# Reading a minibinder interface on single-stranded DNA-binding protein

The target is a single-stranded DNA-binding protein from Bacillota, a kind of protein that coats and protects exposed DNA strands. The site lies mostly on its β-strands and adjoining loops, where aromatic and aliphatic side chains sit among arginines, glutamates and threonines.

Target sequence: MNKVILIGRLTRDPEIRYTAGTGIAVTTFTLAVDRPYIGQSGQREADFIPVVCWRKLAELVANNLTKGRLIAVSGSIQTRKYQAQDGTNRYATEVIADEVKFLDRAKEQTGAFKANDEIATDEGDFFPVDGEDDIPF

The starting design is a helical minibinder of 70 residues: GEDENEITEEELVAFIYSEIPKGYAEYVKERGDKEKARKILEPLIKELRADGFEKIVKELEKYMEELLAQ

The two are predicted to dock like this:
Amino acid sequence: MNKVILIGRLTRDPEIRYTAGTGIAVTTFTLAVDRPYIGQSGQREADFIPVVCWRKLAELVANNLTKGRLIAVSGSIQTRKYQAQDGTNRYATEVIADEVKFLDRAKEQTGAFKANDEIATDEGDFFPVDGEDDIPF
Amino acid sequence: GEDENEITEEELVAFIYSEIPKGYAEYVKERGDKEKARKILEPLIKELRADGFEKIVKELEKYMEELLAQ
């Protein structure tokens, strides 16, 4: 059994690419996942987790998410390697996403109900993870 | 028209390999430490250049310049 569940924010805009020859969409991004407590420096530390999305999910993520968006990801850990020119191996570890849920919303999803601006710090009583759809479509 | 966005399997692995350093570089730059961001990205660029990923290296160099210019 290999299952990962993460909640975090994108550190930058996702990047979509297409496999050579087959044209299969792949989107990559890094998720910043806060640790549960504040470290000795007085600042909260984060873990940076590479996430890979394939096919339809790749396009959904690339078209709908930008730096700073809060999401939940479920998927599995996969390890990869390539052989460097000196004969040694380089290893990468990523989460292959099978589901992404948008936990914060762009204004266009809530425009009629909320007419005010985007004051979002600690006021998110009305943006629950449960009870919203997984995908805004 | 999508040759610029094409990726091979080895390039994908190298790109994933670069994601953690890029995430950390963004994180420290947003907290005002451009020098730390550079010190994260330069060794990555040297490593990938030595591995022959010239396309990714050019993208990373441009990324680093843009990141540090802000």
């Amino acid at each position: 059994m290999n299952k990962v569940i993460l909640i975090g924010r994108l550190t930058r805009d996702p990047e979509i690419r297409y496999t050579a020859g087959t044209g299969i969409a792949v989107t990559t991004f890094t998720l910043a996942v806060d640790r549960p407590y504040i470290g000795q420096s007085g600042q909260r530390e984060a873990d940076f987790i590479p996430v890979v999305c394939w096919r339809k999910l790749a396009e959904l993520v690339a078209n709908n998410l930008t730096k700073g968006r809060l999401i939940a990801v479920s998927g599995s850990i996969q390890t990869r390697k390539y052989q460097a020119q000196d004969g040694t191996n380089r290893y990468a570890t990523e989460v292959i996403a099978d589901e992404v849920k948008f936990l914060d919303r762009a204004k266009e999803q809530t425009g009629a109900f909320k007419a005010n601006d985007e004051i979002a710090t600690d006021e998110g009583d009305f943006f629950p993870v449960d009870g919203e759809d997984d995908i805004p479509f | 028209g999508e040759d610029e966005n094409e990726i091979t399997e080895e390039e994908l692995v190298a790109f994933i390999y670069s994601e953690i350093p890029k995430g950390y570089a963004e994180y420290v730059k947003e907290r005002g430490d451009k020098e730390k961001a550079r010190k994260i990205l330069e060794p990555l660029i040297k490593e990938l250049r030595a591995d022959g990923f010239e396309k990714i290296v050019k993208e990373l160099e441009k990324y680093m310049e843009e990141l540090l210019a802000q």

The structures and binding effects described here may be plausible, but all are computed and none is measured. Each round makes one or two replacements in the best design so far, called the parent, and compares the variant with it. Replacements always refer to binder residues.

## Helix 1 and the target's strands

Q: In round 1, what's the predicted binding verdict on R31L?

A: Indifferent: no real change is predicted. Binder R31, on helix 1, only grazes target Q43, and leucine does the same. Such a marginal contact probably gives the charge little to do. The parent stays.

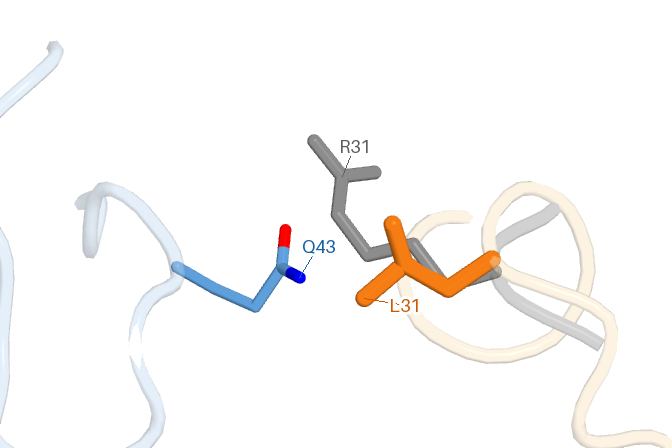
R31L near target Q43, with the old side chain gray, the new one orange and target residues blue. Dashes in these pictures mark polar contacts in a single prediction; the text follows the consensus of the predictions, so the two can differ.

Q: Gain, loss or no change in modelled binding from I20N in round 2?

A: No change. Binder I20, on helix 1, rests against target P50, whereas asparagine hydrogen-bonds to the backbone of target F48. A nonpolar contact seems to be traded for a polar one of similar worth, and the parent keeps I20.

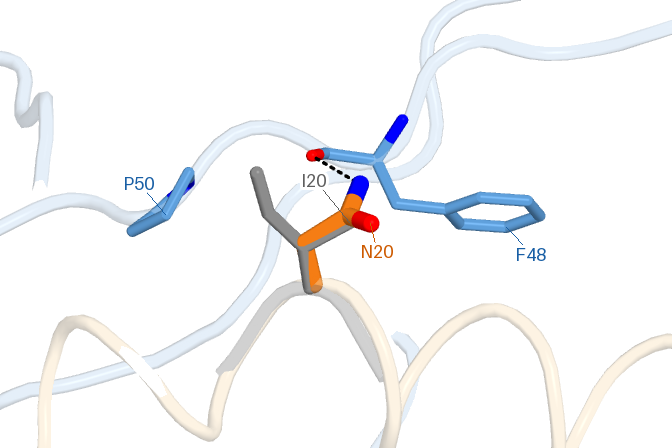
I20N beside target F48 and P50.

Q: Is predicted binding diminished in round 3's variant, which combines I7S and E19R?

A: Yes, greatly diminished. In the parent, loop residue I7 lies against target R17 and forms backbone hydrogen bonds with target Y18 and A20. Binder E19, on helix 1, makes a salt bridge with target R12, hydrogen-bonds to T30 and touches P50. The variant cannot be placed reliably on the target, so its contacts are unknown, and this round alone cannot divide the blame. Neither replacement is kept.

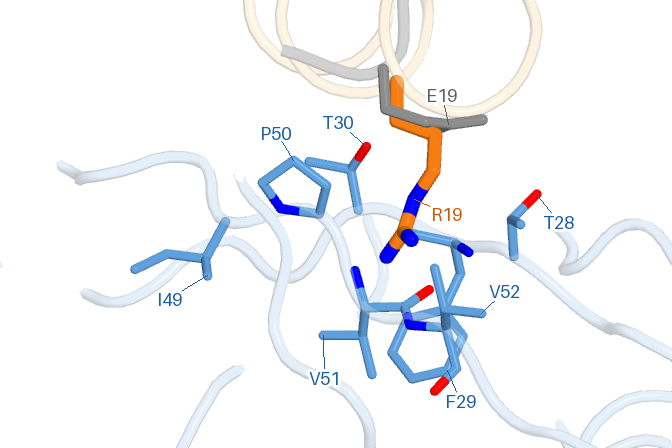
E19R, with the variant laid onto the parent's pose, near target T28, F29, T30, P50 and V52.

Q: True or false for round 4: relative to the parent, E19R alone is expected to favor binding.

A: False; it is expected to disfavor binding strongly. Again no reliable bound arrangement emerges. Arginine is longer than glutamate and would face target R12 with a like charge, so crowding and repulsion are plausible causes. E19R is enough to explain the previous loss, which leaves the effect of I7S unknown. The parent stands.

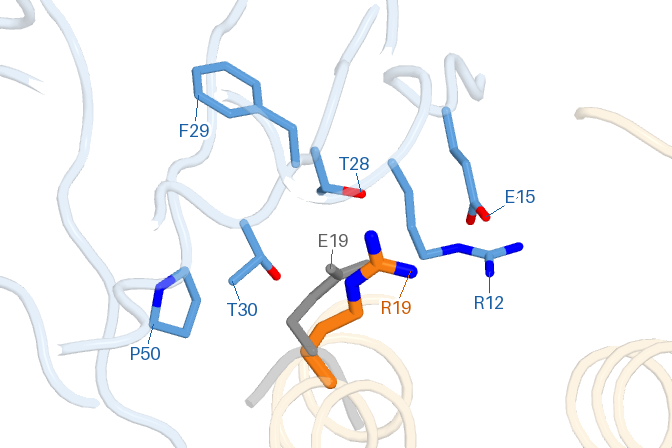
E19R among target R12, E15, T28, T30 and P50.

Q: Tell me whether I16R, in round 5, leaves modelled binding better or worse than the parent's.

A: Better. Binder I16, on helix 1, touches target V52, R80, A92 and E94. Arginine retains the contacts with V52, R80 and E94 and adds a salt bridge to E94, which apparently outweighs the nearness of positive R80. Elsewhere, binder Y17 reaches target Y82 and binder E19 hydrogen-bonds to target T28, while binder V13 leaves target R80 and K81. This variant becomes the parent.

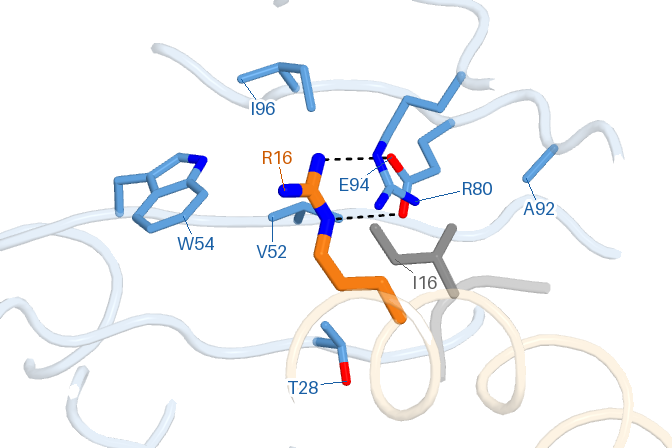
I16R among target V52, R80, A92 and E94.

Q: What verdict would you give R16H, in round 6, for predicted binding?

A: Unfavorable; predicted binding goes down sharply. Histidine touches target T28, V52 and E94, but offers E94 a hydrogen bond in place of the salt bridge. Binder E19 also loses its hold on target T28 and F29. Histidine is shorter and mostly uncharged, which suggests that arginine's reach and charge matter here. R16 stays.

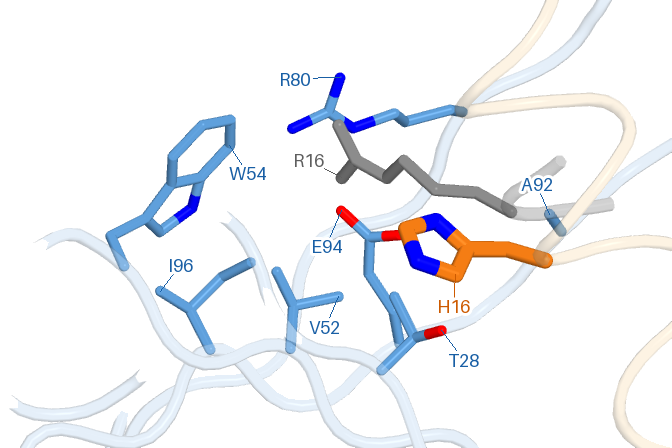
R16H near target T28, V52, R80 and E94.

## The N-terminal loop

Q: What's the modelled binding verdict on E6F in round 7?

A: Indifferent: essentially no change. Binder E6 touches target A20, while phenylalanine leans on target Y18. An aromatic contact may add little in a loop that is already held through its backbone. The parent keeps E6.

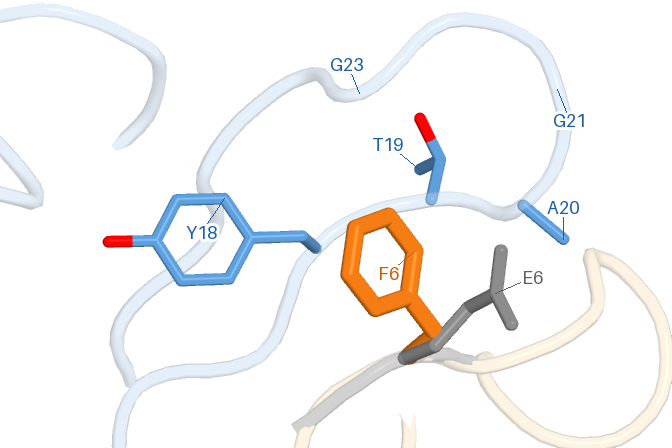
E6F beside target Y18, T19 and A20.

Q: Gain, loss or no change in expected binding from T8K in round 8?

A: No change. Threonine and lysine both merely brush target A20, and the new positive charge finds no partner on the target. Binder L12 loses contact with target V26, at no evident cost. The replacement is not carried forward.

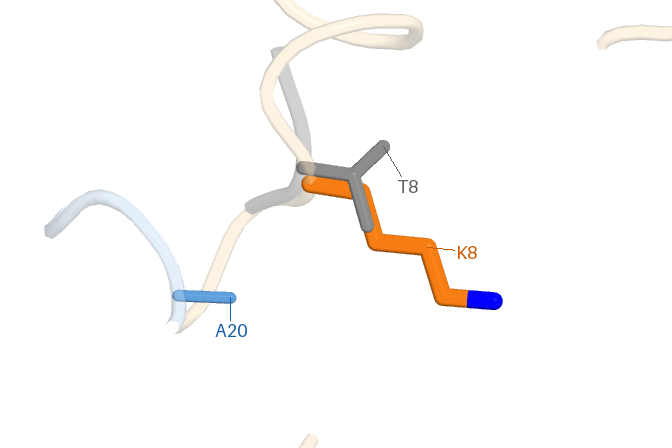
T8K next to target A20.

## Charged and nonpolar contacts across the helices

Q: Is computed binding diminished in round 9's variant, with E47I and E59K?

A: Yes, severely. Binder E47, on helix 2, forms a salt bridge with target R90, and binder E59, on helix 3, forms one with target R17. Isoleucine still touches R90 but cannot pair with its charge, while lysine brings a like charge close to R17. Binder D51 also loses a hydrogen bond to the backbone of target Q85. Poorer charge matching is the likely cause, though neither replacement is tested alone. Both are dropped.

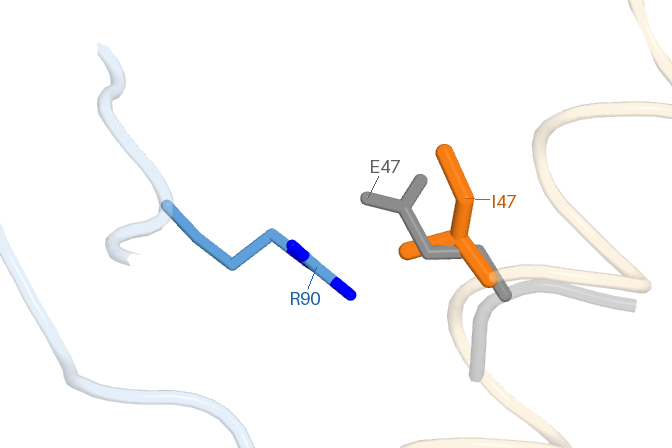
E47I beside target R90.

Q: True or false for round 10: relative to the parent, L12A is predicted to favor binding.

A: False; predicted binding is far weaker. Binder L12, on helix 1, nestles against target V26 and W54. Alanine reaches neither and instead touches F137 at the target's C-terminus. Binder R16 shifts its packing from target E94 toward V26 and T28. A methyl group is probably too small to cover this hydrophobic patch, and L12 stays.

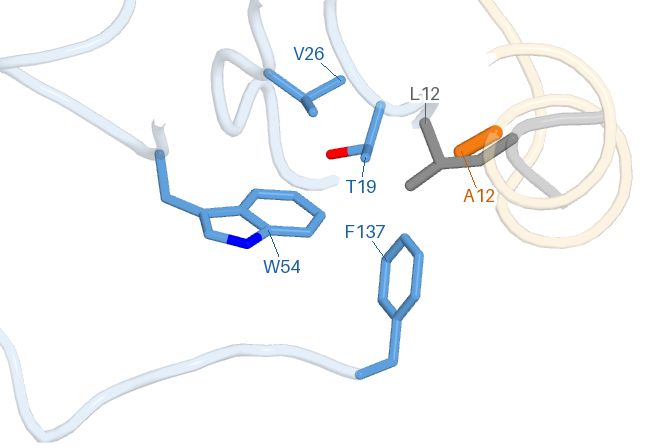
L12A with target V26, W54 and F137.

Q: In round 11, do E19F and E47D together leave predicted binding better or worse than the parent's?

A: Much worse. Phenylalanine lies against target E15, T28 and F29 and keeps the backbone's hydrogen bond to T30, but gives up glutamate's side-chain hydrogen bonds and its salt bridge to target R12. Nearby, binder F15 loses packing with target T28, as does binder R16 with target E94. Binder D47 preserves the salt bridge to target R90, so the bulky ring is the likelier cause, although the pair cannot prove it. The parent is unchanged.

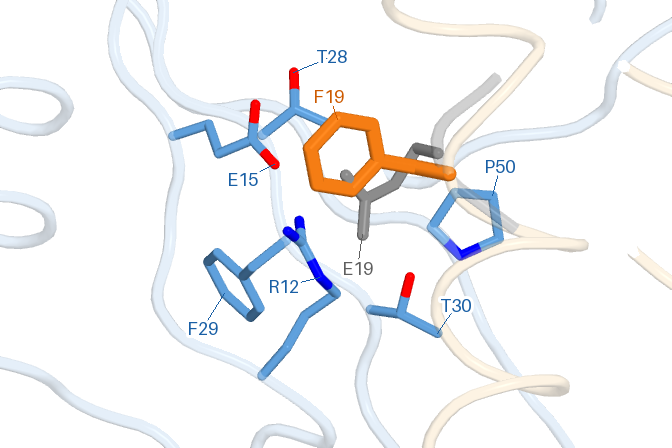
E19F among target R12, E15, T28, F29 and T30.

## Around the target's aromatic residues

Q: What verdict would you give E6W, in round 12, for modelled binding?

A: Neutral; modelled binding is flat. Where glutamate touches target A20, tryptophan spreads over target Y18, T19, A20 and G23. As with phenylalanine, a ring in this loop brings no clear benefit, a reminder that broader contact need not improve a design. E6 remains.

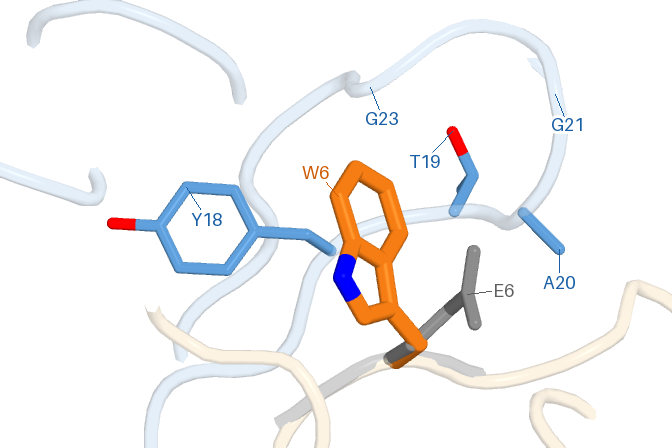
E6W alongside target Y18, T19, A20 and G23.

Q: What's the predicted binding verdict on Y17S in round 13?

A: Unfavorable: weaker binding is predicted. Binder Y17, on helix 1, lies against target Y82 and R90. Serine hydrogen-bonds to Y82 but loses that packing, and binder D51 loses its own hydrogen bond to Y82. The ring's broad surface seems worth more than the new polar contact, so the parent keeps Y17.

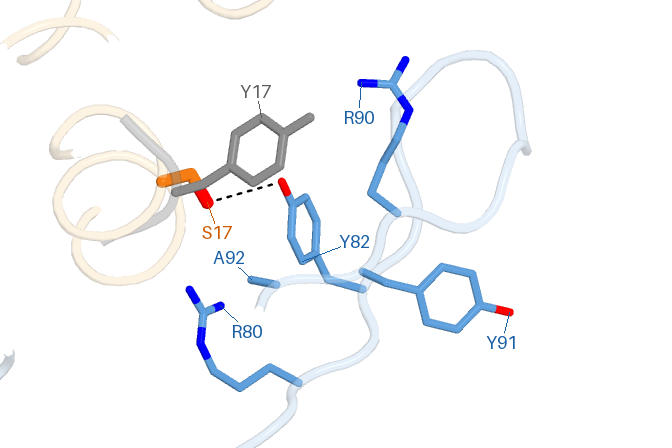
Y17S near target Y82 and R90.

Q: Gain, loss or no change in computed binding from Y27W in round 14?

A: No change. Binder Y27, on helix 1, meets target F48, and tryptophan keeps that contact while also reaching target T11. Either ring appears adequate against the phenylalanine. The parent retains Y27.

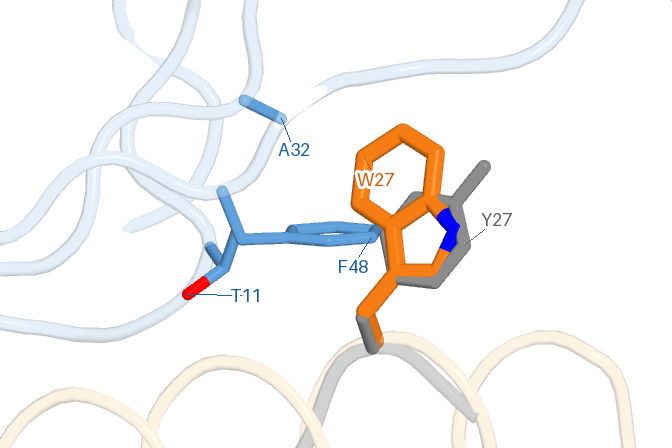
Y27W beside target T11 and F48.

## The middle of helix 1 and its surroundings

Q: Is predicted binding diminished in round 15's E19T variant?

A: No; it is predicted to be enhanced. Threonine fits against target T28, F29 and P50 and keeps the backbone's hydrogen bond to T30. It gives up glutamate's side-chain hydrogen bonds and salt bridge to target R12, but also removes a negative charge near target E15. Meanwhile, R12 gains a salt bridge from binder E26 and a hydrogen bond from binder Y63. Taken with the arginine and phenylalanine variants, this suggests a tight spot that suits a small, uncharged side chain. E19T joins the parent.

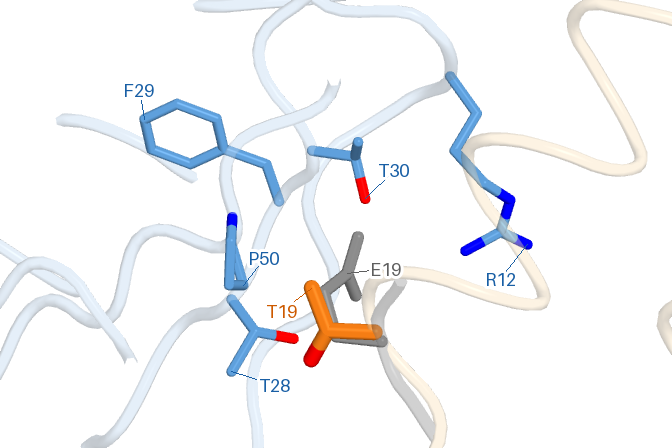
E19T among target R12, T28, F29, T30 and P50.

Q: True or false for round 16: relative to the parent, K22L is expected to favor binding.

A: False; it is expected to disfavor binding. Binder K22, on helix 1, lies along target R12 despite their like charges and forms a salt bridge with target E15. Leucine keeps the R12 contact but loses the bridge, which seems to cost more than removing the repulsion saves. K22 stays.

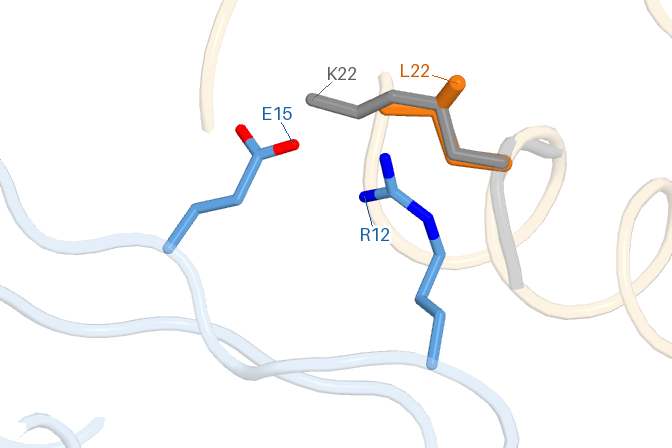
K22L with target R12 and E15.

Q: Tell me whether F15Y with G52Y, in round 17, leaves modelled binding better or worse than the parent's.

A: Far worse. Binder F15, on helix 1, sits against target E15, R17 and T28. Tyrosine keeps these contacts and adds hydrogen bonds to T28 and the E15 backbone. At binder loop position 52, tyrosine presses on target Q85, which glycine hardly reaches. Hydrogen bonds are lost between the binder's D51 backbone and target Q85, and between binder Y63 and target R12. These contacts do not explain so large a drop, and neither replacement can be singled out. Both are discarded.

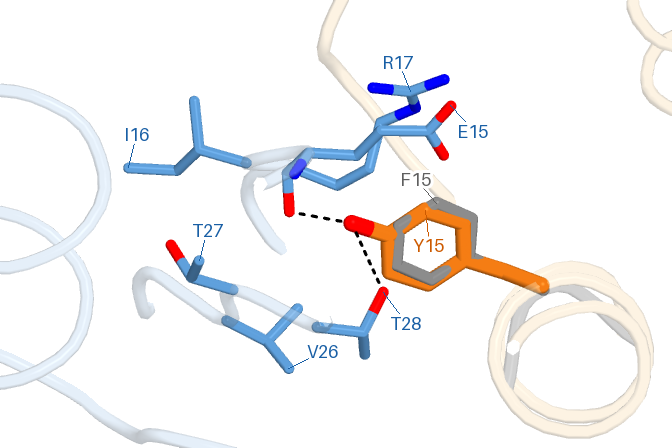
F15Y beside target E15, R17 and T28.

Q: What verdict would you give E10R with I20E, in round 18, for predicted binding?

A: Favorable; predicted binding goes up. Both positions are on helix 1. Binder E10 has no lasting target contact, and arginine only skims target Q85. Glutamate at position 20 keeps isoleucine's contact with target P50 and adds target F48, while binder T19 gains a hydrogen bond to target T28. These contacts may help, but the credit belongs to the pair, and both replacements are carried forward.

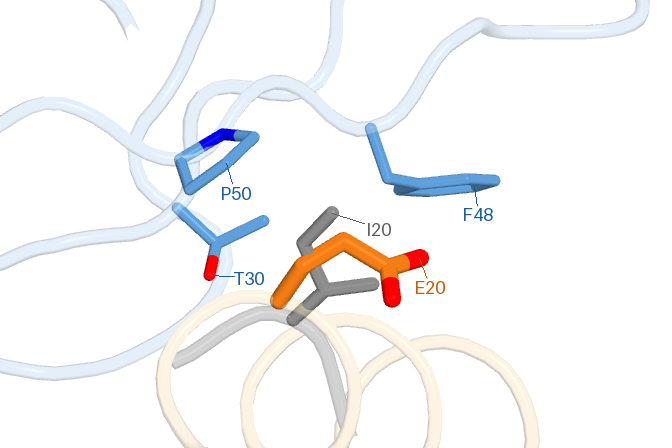
I20E near target T30, F48 and P50.

## The whole interface

The best design overall carries E10R, I16R, E19T and I20E, and is predicted to bind far better than the starting design.

Final sequence: GEDENEITERELVAFRYSTEPKGYAEYVKERGDKEKARKILEPLIKELRADGFEKIVKELEKYMEELLAQ

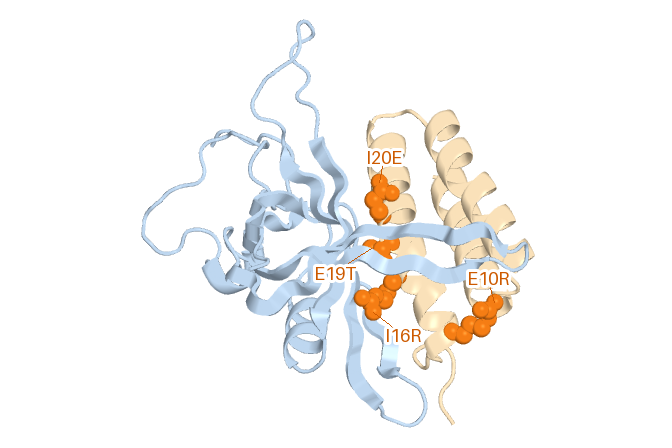
The final complex, with the target pale blue, the binder pale orange and the side chains that differ from the start as orange spheres.

The predictions favor a binder whose helix 1 carries most of the interface. They prefer a sizeable hydrophobic side chain at binder position 12 against target V26 and W54, arginine at 16 to pair with target E94, and an aromatic ring at 17 against target Y82 and R90. Compact threonine does best at 19, beside target T28, F29 and T30, and lysine at 22 supplies a partner for target E15.

Around this core, the favored design meets basic residues with acidic ones: binder E26 and E30 pair with target K67, E26 also with target R12, binder E47 and D51 with target R90, and binder E59 with target R17. Binder positions 6, 8, 27 and 31 are indifferent to the replacements tried, and position 20 accepts polar side chains.

The predictions argue against shrinking binder position 12 or 17, placing histidine at 16 or leucine at 22, and putting arginine, or probably any bulky residue, at 19. They also disfavor E47I with E59K and F15Y with G52Y, though only as pairs. Added contacts alone are no guarantee of better predicted binding.